A lysine on one helix of human Protein C10 stood out in the site examined here, holding its positive charge beside a stretch of hydrophobic surface. A nanobody against this site was varied in steps, each compared with the parent sequence, meaning the best design so far. All structures and binding effects were inferred by computation, and none was observed experimentally.

Target sequence: ASASTQPAALSAEQAKVVLAEVIQAFSAPENAVRMDEARDNACNDMGKMLQFVLPVATQIQQEVIKAYGFSCDGEGVLKFARLVKSYEAQDPEIASLSGKLKALFLPPMTLPPHGPAAGGSVAAS

Starting nanobody: EVQLVESGGGLVQAGGSLRLFCAASGFPFRLYGMAWLRQAPGKRREWVAYIDFAGDPSYADSVRDRFTISRDNAKNTVSLQMNSLKPEDTAIYFCAATYYFFFDDPRNQALYAHWGQGTQVTVSS

Co-folded model of the target and the binder:
């Protein structure tokens, strides 16, 4: 594990601020356009929806959290995710904010869950 | 090309054990949580076990204390050790991957971007 320098430890209150800022960043016109373009490129295909939308949403998150000491790469977002996870079980507000952020990554979905399956029926989602 | 390839399925008597393996390639494995889901004939596909990006496992109530999920980020593999098998565990078992920030929503199958083709587990009395 890389251990020589750690990102700044954030308190639960600081984590809430960062989560709220990430959520708000999705409302910025520039980012709303980026997300809409990714969704349009997926053409209602669930696999492409996740393939195209998740990287853009992750980039928006990276752009916000770098101001708080997280590297602007995969390592940084995983460290932020660990921090949020460490507070979620014991802080209902962090759990709520995390849920709101996840909902912003979801496409406006009417498609059922996908994947190879033995049956033609699938759970609604 | 993304691939999830399951192996280790087969026929086993009730009370026996099996270990399933899933080999992953074509995506940044460390950024994903990994799950096992199963589908018995005529039934809906159900979540069985999940191990998040940080290595923390969770399990469906029906398999808790009998199944153990683990991952190896160096080999890009996830495994499911299944002990004390029962006839009701008979199903096709699928390996699936969801992005790191969905770590607390493993039951939502719509969030799994990558799926294997499944391996059959049959438990006879």
């Amino acid at each position: 594990a890389s251990a020589s320098t750690q990102p700044a430890a954030l308190s639960a209150e600081q984590a809430k601020v960062v989560l709220a800022e990430v959520i708000q960043a999705f409302s910025a016109p520039e980012n709303a356009v980026r997300m809409d373009e990714a969704r349009d490129n997926a053409c209602n295909d669930m696999g492409k929806m996740l393939q195209f939308v998740l990287p853009v949403a992750t980039q928006i998150q990276q752009e916000v959290i770098k101001a708080y000491g997280f590297s602007c790469d995969g390592e940084g977002v995983l460290k932020f995710a660990r921090l949020v996870k460490s507070y979620e079980a014991q802080d209902p507000e962090i759990a709520s904010l995390s849920g709101k952020l996840k909902a912003l990554f979801l496409p406006p979905m009417t498609l059922p869950p996908h994947g190879p399956a033995a049956g033609g029926s699938v759970a609604a989602s | 090309e993304v691939q999830l390839v399951e192996s280790g399925g087969g026929l086993v008597q009730a009370g026996g054990s099996l270990r399933l393996f899933c080999a992953a390639s074509g995506f940044p494995f460390r950024l994903y949580g990994m799950a096992w889901l199963r589908q018995a004939p005529g039934k809906r596909r159900e979540w069985v076990a999940y191990i998040d990006f940080a290595g923390d496992p969770s399990y469906a109530d029906s398999v808790r204390d009998r199944f153990t999920i683990s991952r190896d980020n160096a080999k890009n593999t996830v495994s499911l050790q299944m002990n004390s098998l029962k006839p009701e565990d008979t199903a096709i078992y699928f390996c699936a991957a969801t992005y790191y920030f969905f770590f607390d929503d493993p039951r939502n199958q719509a969030l799994y971007a990558h799926w294997g083709q499944g391996t059959q587990v049959t438990v006879s009395s």

Numbering runs sequentially along each chain and follows no antibody scheme. At the start, that lysine, target Lys85, paired with Asp52 and Asp56 of the binder's CDR2 loop, while the aromatic residues of CDR3 covered target Leu54, Leu78 and Phe105.

## Step 1: Positions 56 and 100

The swaps p.Asp56Glu and p.Tyr100Trp replaced a CDR2 partner of target Lys85 and a CDR3 tyrosine hydrogen-bonded to target Gln61. The predicted grip neither tightened nor loosened. In a different pose, Glu56 lost the salt bridge, while Trp100 bonded to target Thr58 and reached Phe105, so gains may have offset losses. Neither swap was kept.

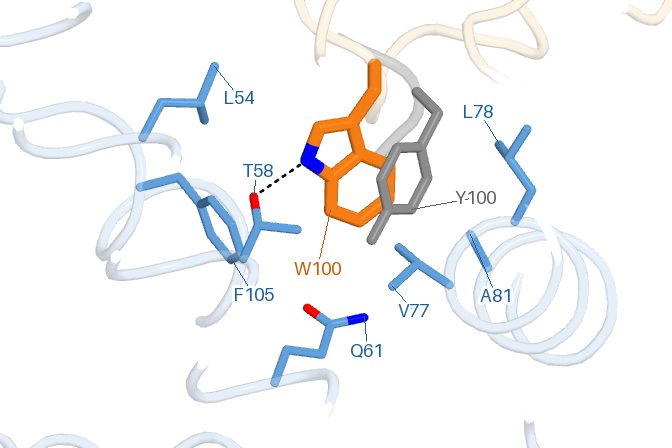
The p.Tyr100Trp swap, with the old side chain gray, the new one orange, and target residues including Thr58, Gln61 and Phe105 blue. Here and below, any dashes link polar atoms that lie close in one sampled model; the text follows the consensus of the predictions, so the two can differ.

## Step 2: Position 100

Next, p.Tyr100Leu removed the same tyrosine, whose ring lay against target Val77, Leu78 and Ala81. The computed consequence was preserved binding, and the parent sequence stood. Leucine retained only the Ala81 contact, suggesting that the ring and its hydrogen bond were dispensable.

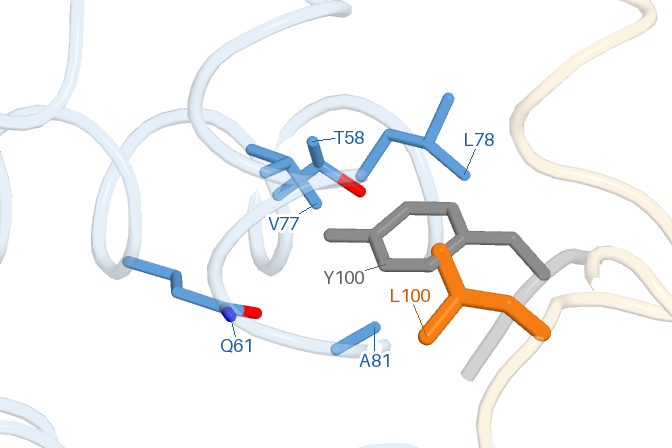
The p.Tyr100Leu swap beside target Gln61, Val77, Leu78 and Ala81.

## Step 3: Positions 54, 58 and 103

This step combined p.Ala54Asp and p.Ser58Thr in CDR2 with p.Phe103Tyr in CDR3. Ala54 had grazed target Arg82, Ser58 had no lasting contact, and Phe103 had rested on target Lys85 and Glu88. The swaps rendered the binder far stickier in the model, and all three entered the parent sequence.

Asp54 formed salt bridges with target Arg82 and Lys85, Tyr103 added a hydrogen bond to target Glu88, and Thr58 stayed unengaged. Better pairing with these charged side chains probably explained the gain, though this step alone could not divide the credit.

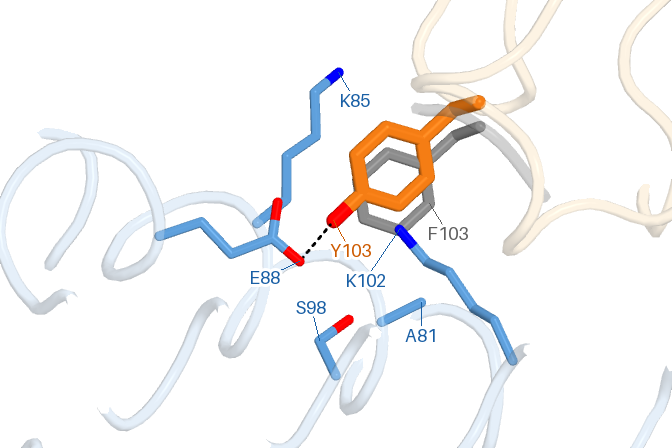
The p.Phe103Tyr swap near target Lys85, Glu88 and Lys102.

## Step 4: Position 113

In CDR3, p.Ala113Pro replaced an alanine that touched target Leu50 and bonded through its backbone to target Gln51. The swap was predicted to be binding-neutral and was not retained. Proline, which has no backbone amide hydrogen, kept the packing but lost the bond, apparently at little net cost.

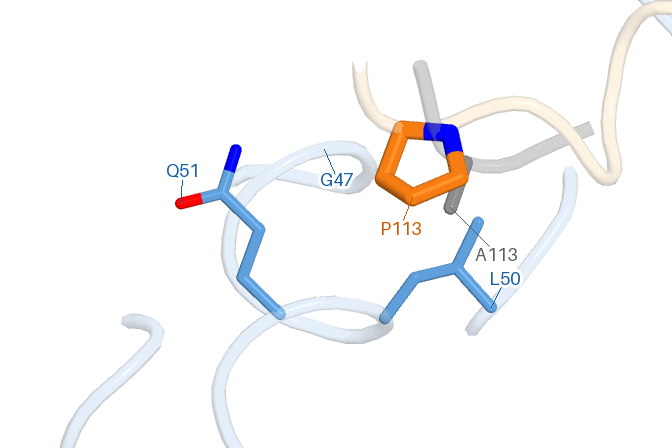
The p.Ala113Pro swap beside target Gly47, Leu50 and Gln51.

## Step 5: Positions 54, 101 and 113

The swaps p.Asp54Gln, p.Phe101Arg and p.Ala113Tyr altered the bridging aspartate, a CDR3 ring lying on target Lys102 and Phe105, and the alanine beside target Leu50. The predicted grip loosened greatly, and no reliable pose emerged. Lost salt bridges, a positive charge near target Lys102 and crowding were all possible causes.

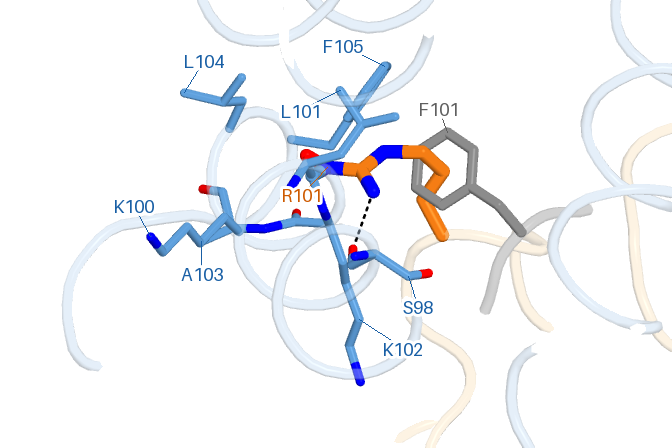
The p.Phe101Arg swap with target Leu101, Lys102 and Phe105.

## Step 6: Positions 101 and 112

Here p.Phe101Val changed the same ring, and p.Tyr112Thr changed a CDR3 residue whose backbone bonded to target His114. The computed consequence was weakened binding. The pose shifted, with Val101 still touching target Lys102 and Phe105 but Thr112 only brushing target Met46. Either smaller side chain might have supported the loop less well.

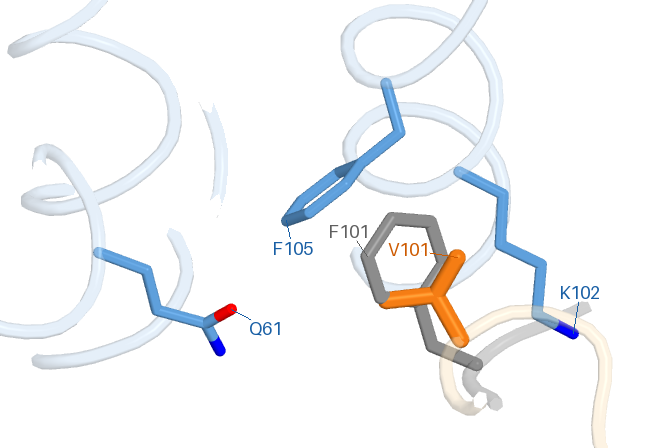
The p.Phe101Val swap near target Gln61, Lys102 and Phe105.

## Step 7: Positions 98 and 110

The CDR3 swaps p.Thr98His and p.Ala110Glu replaced a threonine with no stable target contact and an alanine that skimmed target Met46, Leu50 and His114. They rendered the binder far less sticky in the model. Neither new residue found a firm partner, and binder Phe101 left target Phe105 as the pose moved. An acid near hydrophobic surface, or a bulky histidine within the loop, may have been responsible.

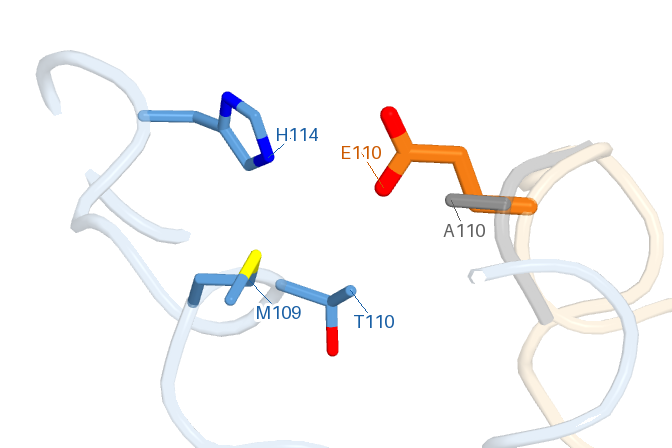
The p.Ala110Glu swap near target Met109, Thr110 and His114.

## Step 8: Position 114

The binder's own His114, in CDR3, lay against target Gln51 before p.His114Thr. This swap hindered predicted binding. Threonine hydrogen-bonded to that glutamine, but the pose shifted and packing on target Thr58, Phe105 and Pro116 diminished. The new bond seemingly could not repay those losses.

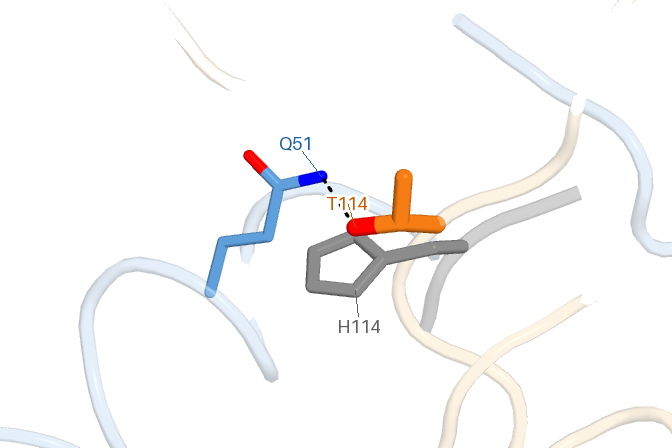
The p.His114Thr swap beside target Gln51.

## Step 9: Positions 54, 101 and 112

Together, p.Asp54Pro, p.Phe101Glu and p.Tyr112Ala replaced partners of target Arg82, Phe105 and His114, respectively. The predicted grip loosened sharply. The binder could not be placed with confidence, so contacts offered no explanation, although removing salt bridges and charging a hydrophobic position were plausible liabilities.

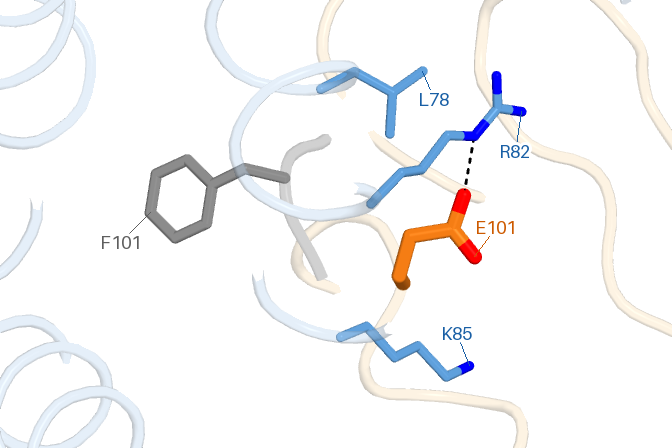
The p.Phe101Glu swap, with the old binder overlaid on the new pose, near target Leu78, Arg82 and Lys85.

## Step 10: Position 103

The reversal p.Tyr103Phe removed the hydroxyl that bonded to target Glu88. Weakened binding was the computed consequence. Phenylalanine still leaned on target Lys85 but no longer engaged Glu88. By isolating one swap from step 3, this comparison suggested that the hydroxyl had contributed to that gain.

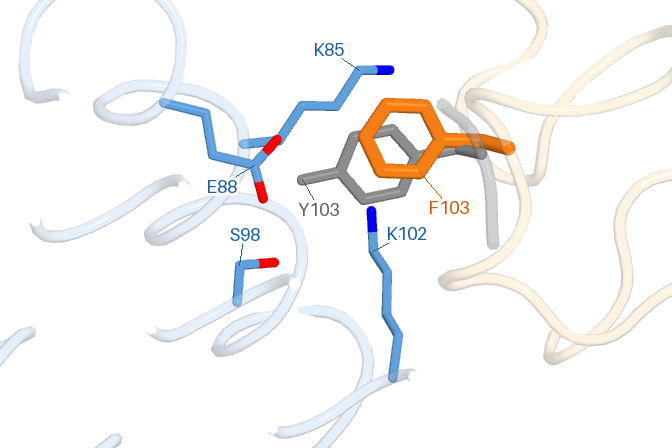
The p.Tyr103Phe swap near target Lys85, Glu88 and Lys102.

## Step 11: Position 111

In CDR3, p.Leu111Tyr enlarged a residue in light contact with target Leu50 and Leu106. It left the binder less sticky in the model. Tyrosine settled against target Leu106, while binder framework Phe94 lost target Pro116. The contacts gave no clear reason for the decline.

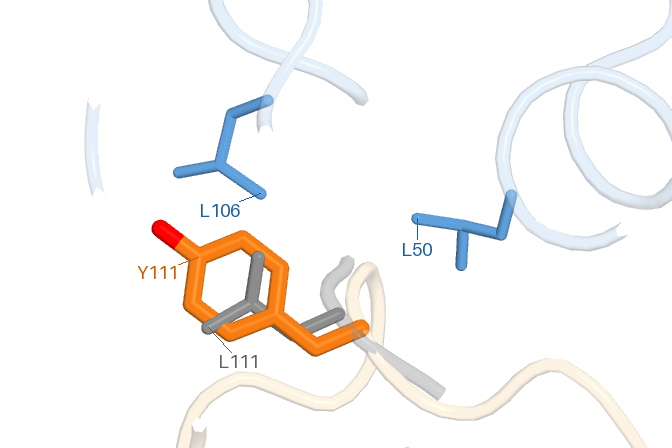
The p.Leu111Tyr swap beside target Leu50 and Leu106.

## Step 12: Positions 99 and 110

The swaps p.Tyr99Phe and p.Ala110Gly trimmed a CDR3 hydroxyl bonded to target Thr58 and a methyl group near target Met46 and Leu50. The pair hindered predicted binding. Phe99 kept the ring's packing without the hydrogen bond, and Gly110 made only glancing contacts. The missing bond or a more flexible loop could have accounted for the loss.

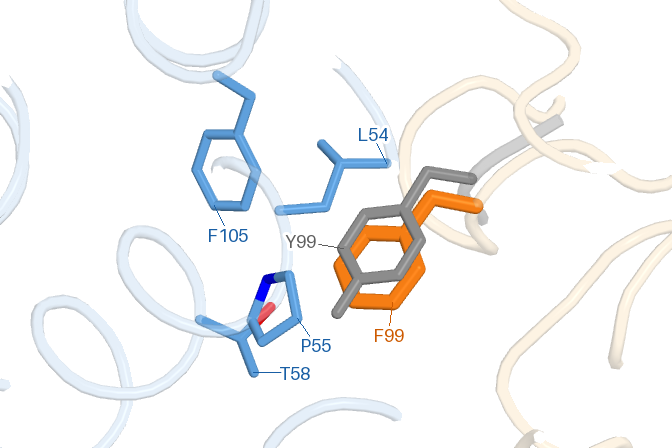
The p.Tyr99Phe swap among target Leu54, Pro55, Thr58 and Phe105.

## Step 13: Positions 30 and 105

In CDR1, p.Arg30Ile removed a salt bridge to target Glu75, while p.Asp105Leu changed a CDR3 residue with no persistent target contact. The predicted grip tightened, and both swaps joined the parent sequence. Ile30 nestled against target Leu78, whereas Leu105 found no partner. Hydrophobic packing may have been worth more than a salt bridge competing with water, but an indirect effect of Leu105 remained possible.

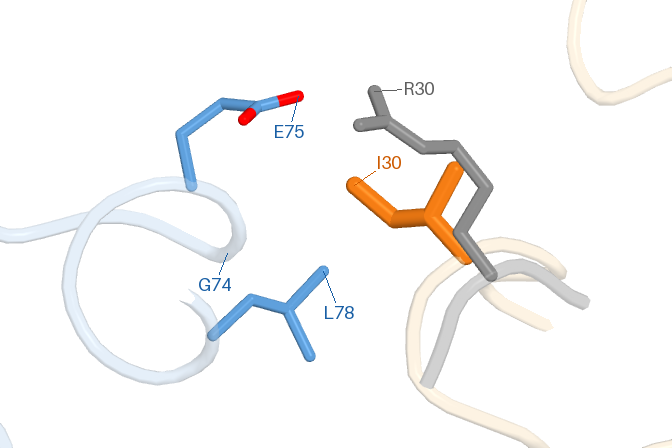
The p.Arg30Ile swap beside target Gly74, Glu75 and Leu78.

## Step 14: Positions 103 and 110

The swaps p.Tyr103Thr and p.Ala110Tyr replaced the ring on target Lys85, Glu88 and Lys102 and the alanine near target Met46. The computed consequence was greatly weakened binding. In a shifted pose, Tyr110 reached target Met46, Pro107 and Met109, but Thr103 held nothing steadily. Threonine was probably too short, and the added bulk at 110 may have displaced the loop.

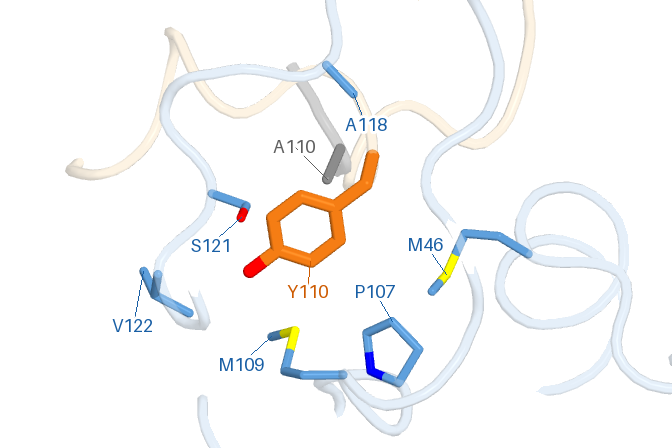
The p.Ala110Tyr swap near target Met46, Pro107 and Met109.

## Step 15: Positions 101, 103 and 113

Next came p.Phe101Gly, p.Tyr103Lys and p.Ala113Pro, at residues touching target Phe105, Lys85 and Leu50, respectively. They rendered the binder far less sticky in the model, with no trustworthy pose. Since proline had been tolerated in step 4, suspicion fell on the loss of both rings and the positive charge introduced near target lysines.

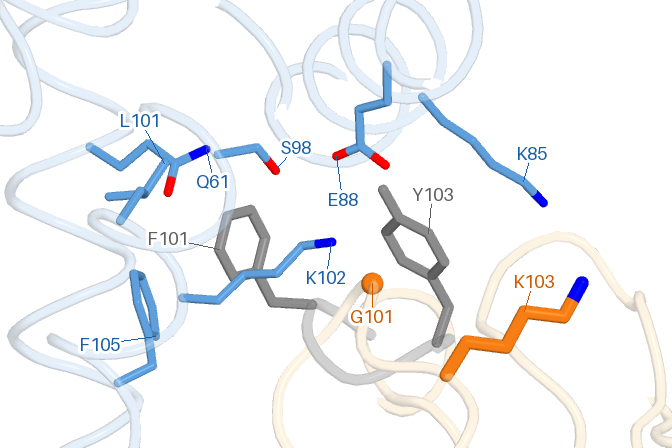
The p.Phe101Gly and p.Tyr103Lys swaps with target Lys85, Glu88, Lys102 and Phe105.

## Step 16: Position 101

On its own, p.Phe101Leu replaced the ring lying against target Leu101, Lys102 and Phe105. It helped predicted binding and entered the parent sequence. The new leucine touched only target Phe105, so added contacts did not explain the gain. It perhaps fitted more comfortably while staying hydrophobic, with a reach that valine had lacked.

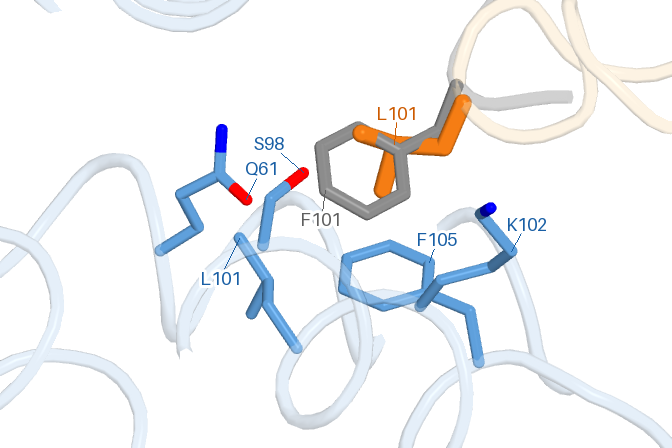
The p.Phe101Leu swap beside target Leu101, Lys102 and Phe105.

## Step 17: Positions 54 and 113

The swaps p.Asp54Ala and p.Ala113Pro changed the acid bridging target Arg82 and Lys85 and the alanine on target Leu50. The predicted grip loosened slightly. The pose shifted, Ala54 lost both bridges, and Pro113 contacted target Leu50 and Gln51. Given proline's earlier neutrality, the missing charge was the likelier cause.

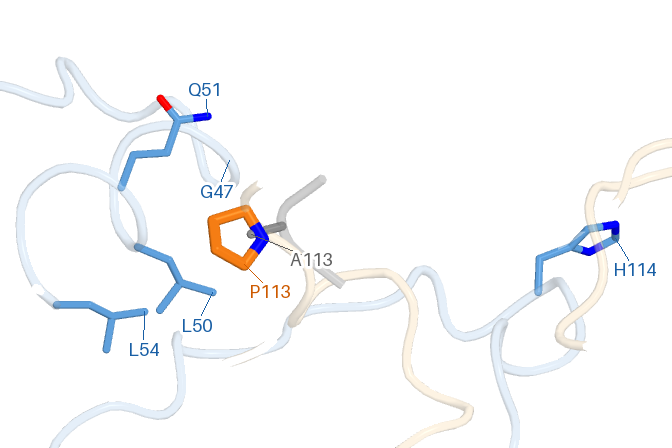
The p.Ala113Pro swap near target Leu50, Gln51 and Leu54.

## The resulting design

The best design was the parent sequence from step 16, carrying p.Arg30Ile, p.Ala54Asp, p.Ser58Thr, p.Phe101Leu, p.Phe103Tyr and p.Asp105Leu. Its predicted binding was far better than that of the start, and its interface was modelled with confidence.

Final sequence: EVQLVESGGGLVQAGGSLRLFCAASGFPFILYGMAWLRQAPGKRREWVAYIDFDGDPTYADSVRDRFTISRDNAKNTVSLQMNSLKPEDTAIYFCAATYYLFYDLPRNQALYAHWGQGTQVTVSS

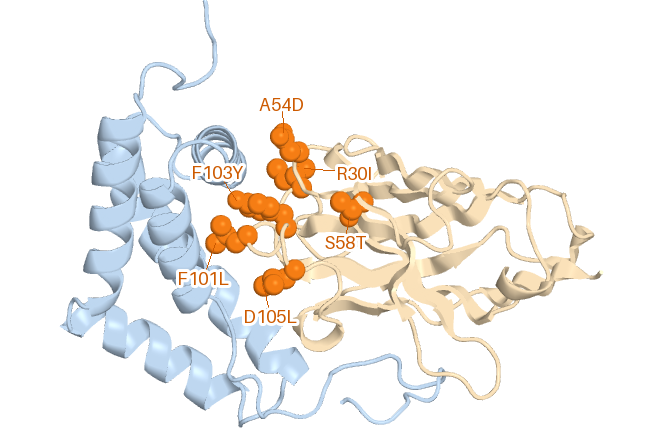
The whole final complex, with the target pale blue, the binder pale orange, and side chains that differ from the start as orange spheres.

The predictions favored hydrophobic binder residues over the target's nonpolar surface: Ile30, Leu31 and Phe53 around target Leu78, and Tyr99, Leu101 and Phe102 around target Phe105. Acids complemented the neighboring positive charges, with binder Asp52, Asp54 and Asp56 at target Lys85, and Asp104 at target Lys102. Binder position 103 did best with a tyrosine able to bond to target Glu88, and less direct evidence supported the hydroxyl of Tyr99. Leucine was preferred to tyrosine at binder position 111 and histidine to threonine at 114, whereas 100 and 113 tolerated some change.

Although the evidence came from combined swaps, the predictions argued against a charged or very small residue at binder position 101, threonine or lysine at 103, loss of the acid at 54, and replacement of the alanine at 110.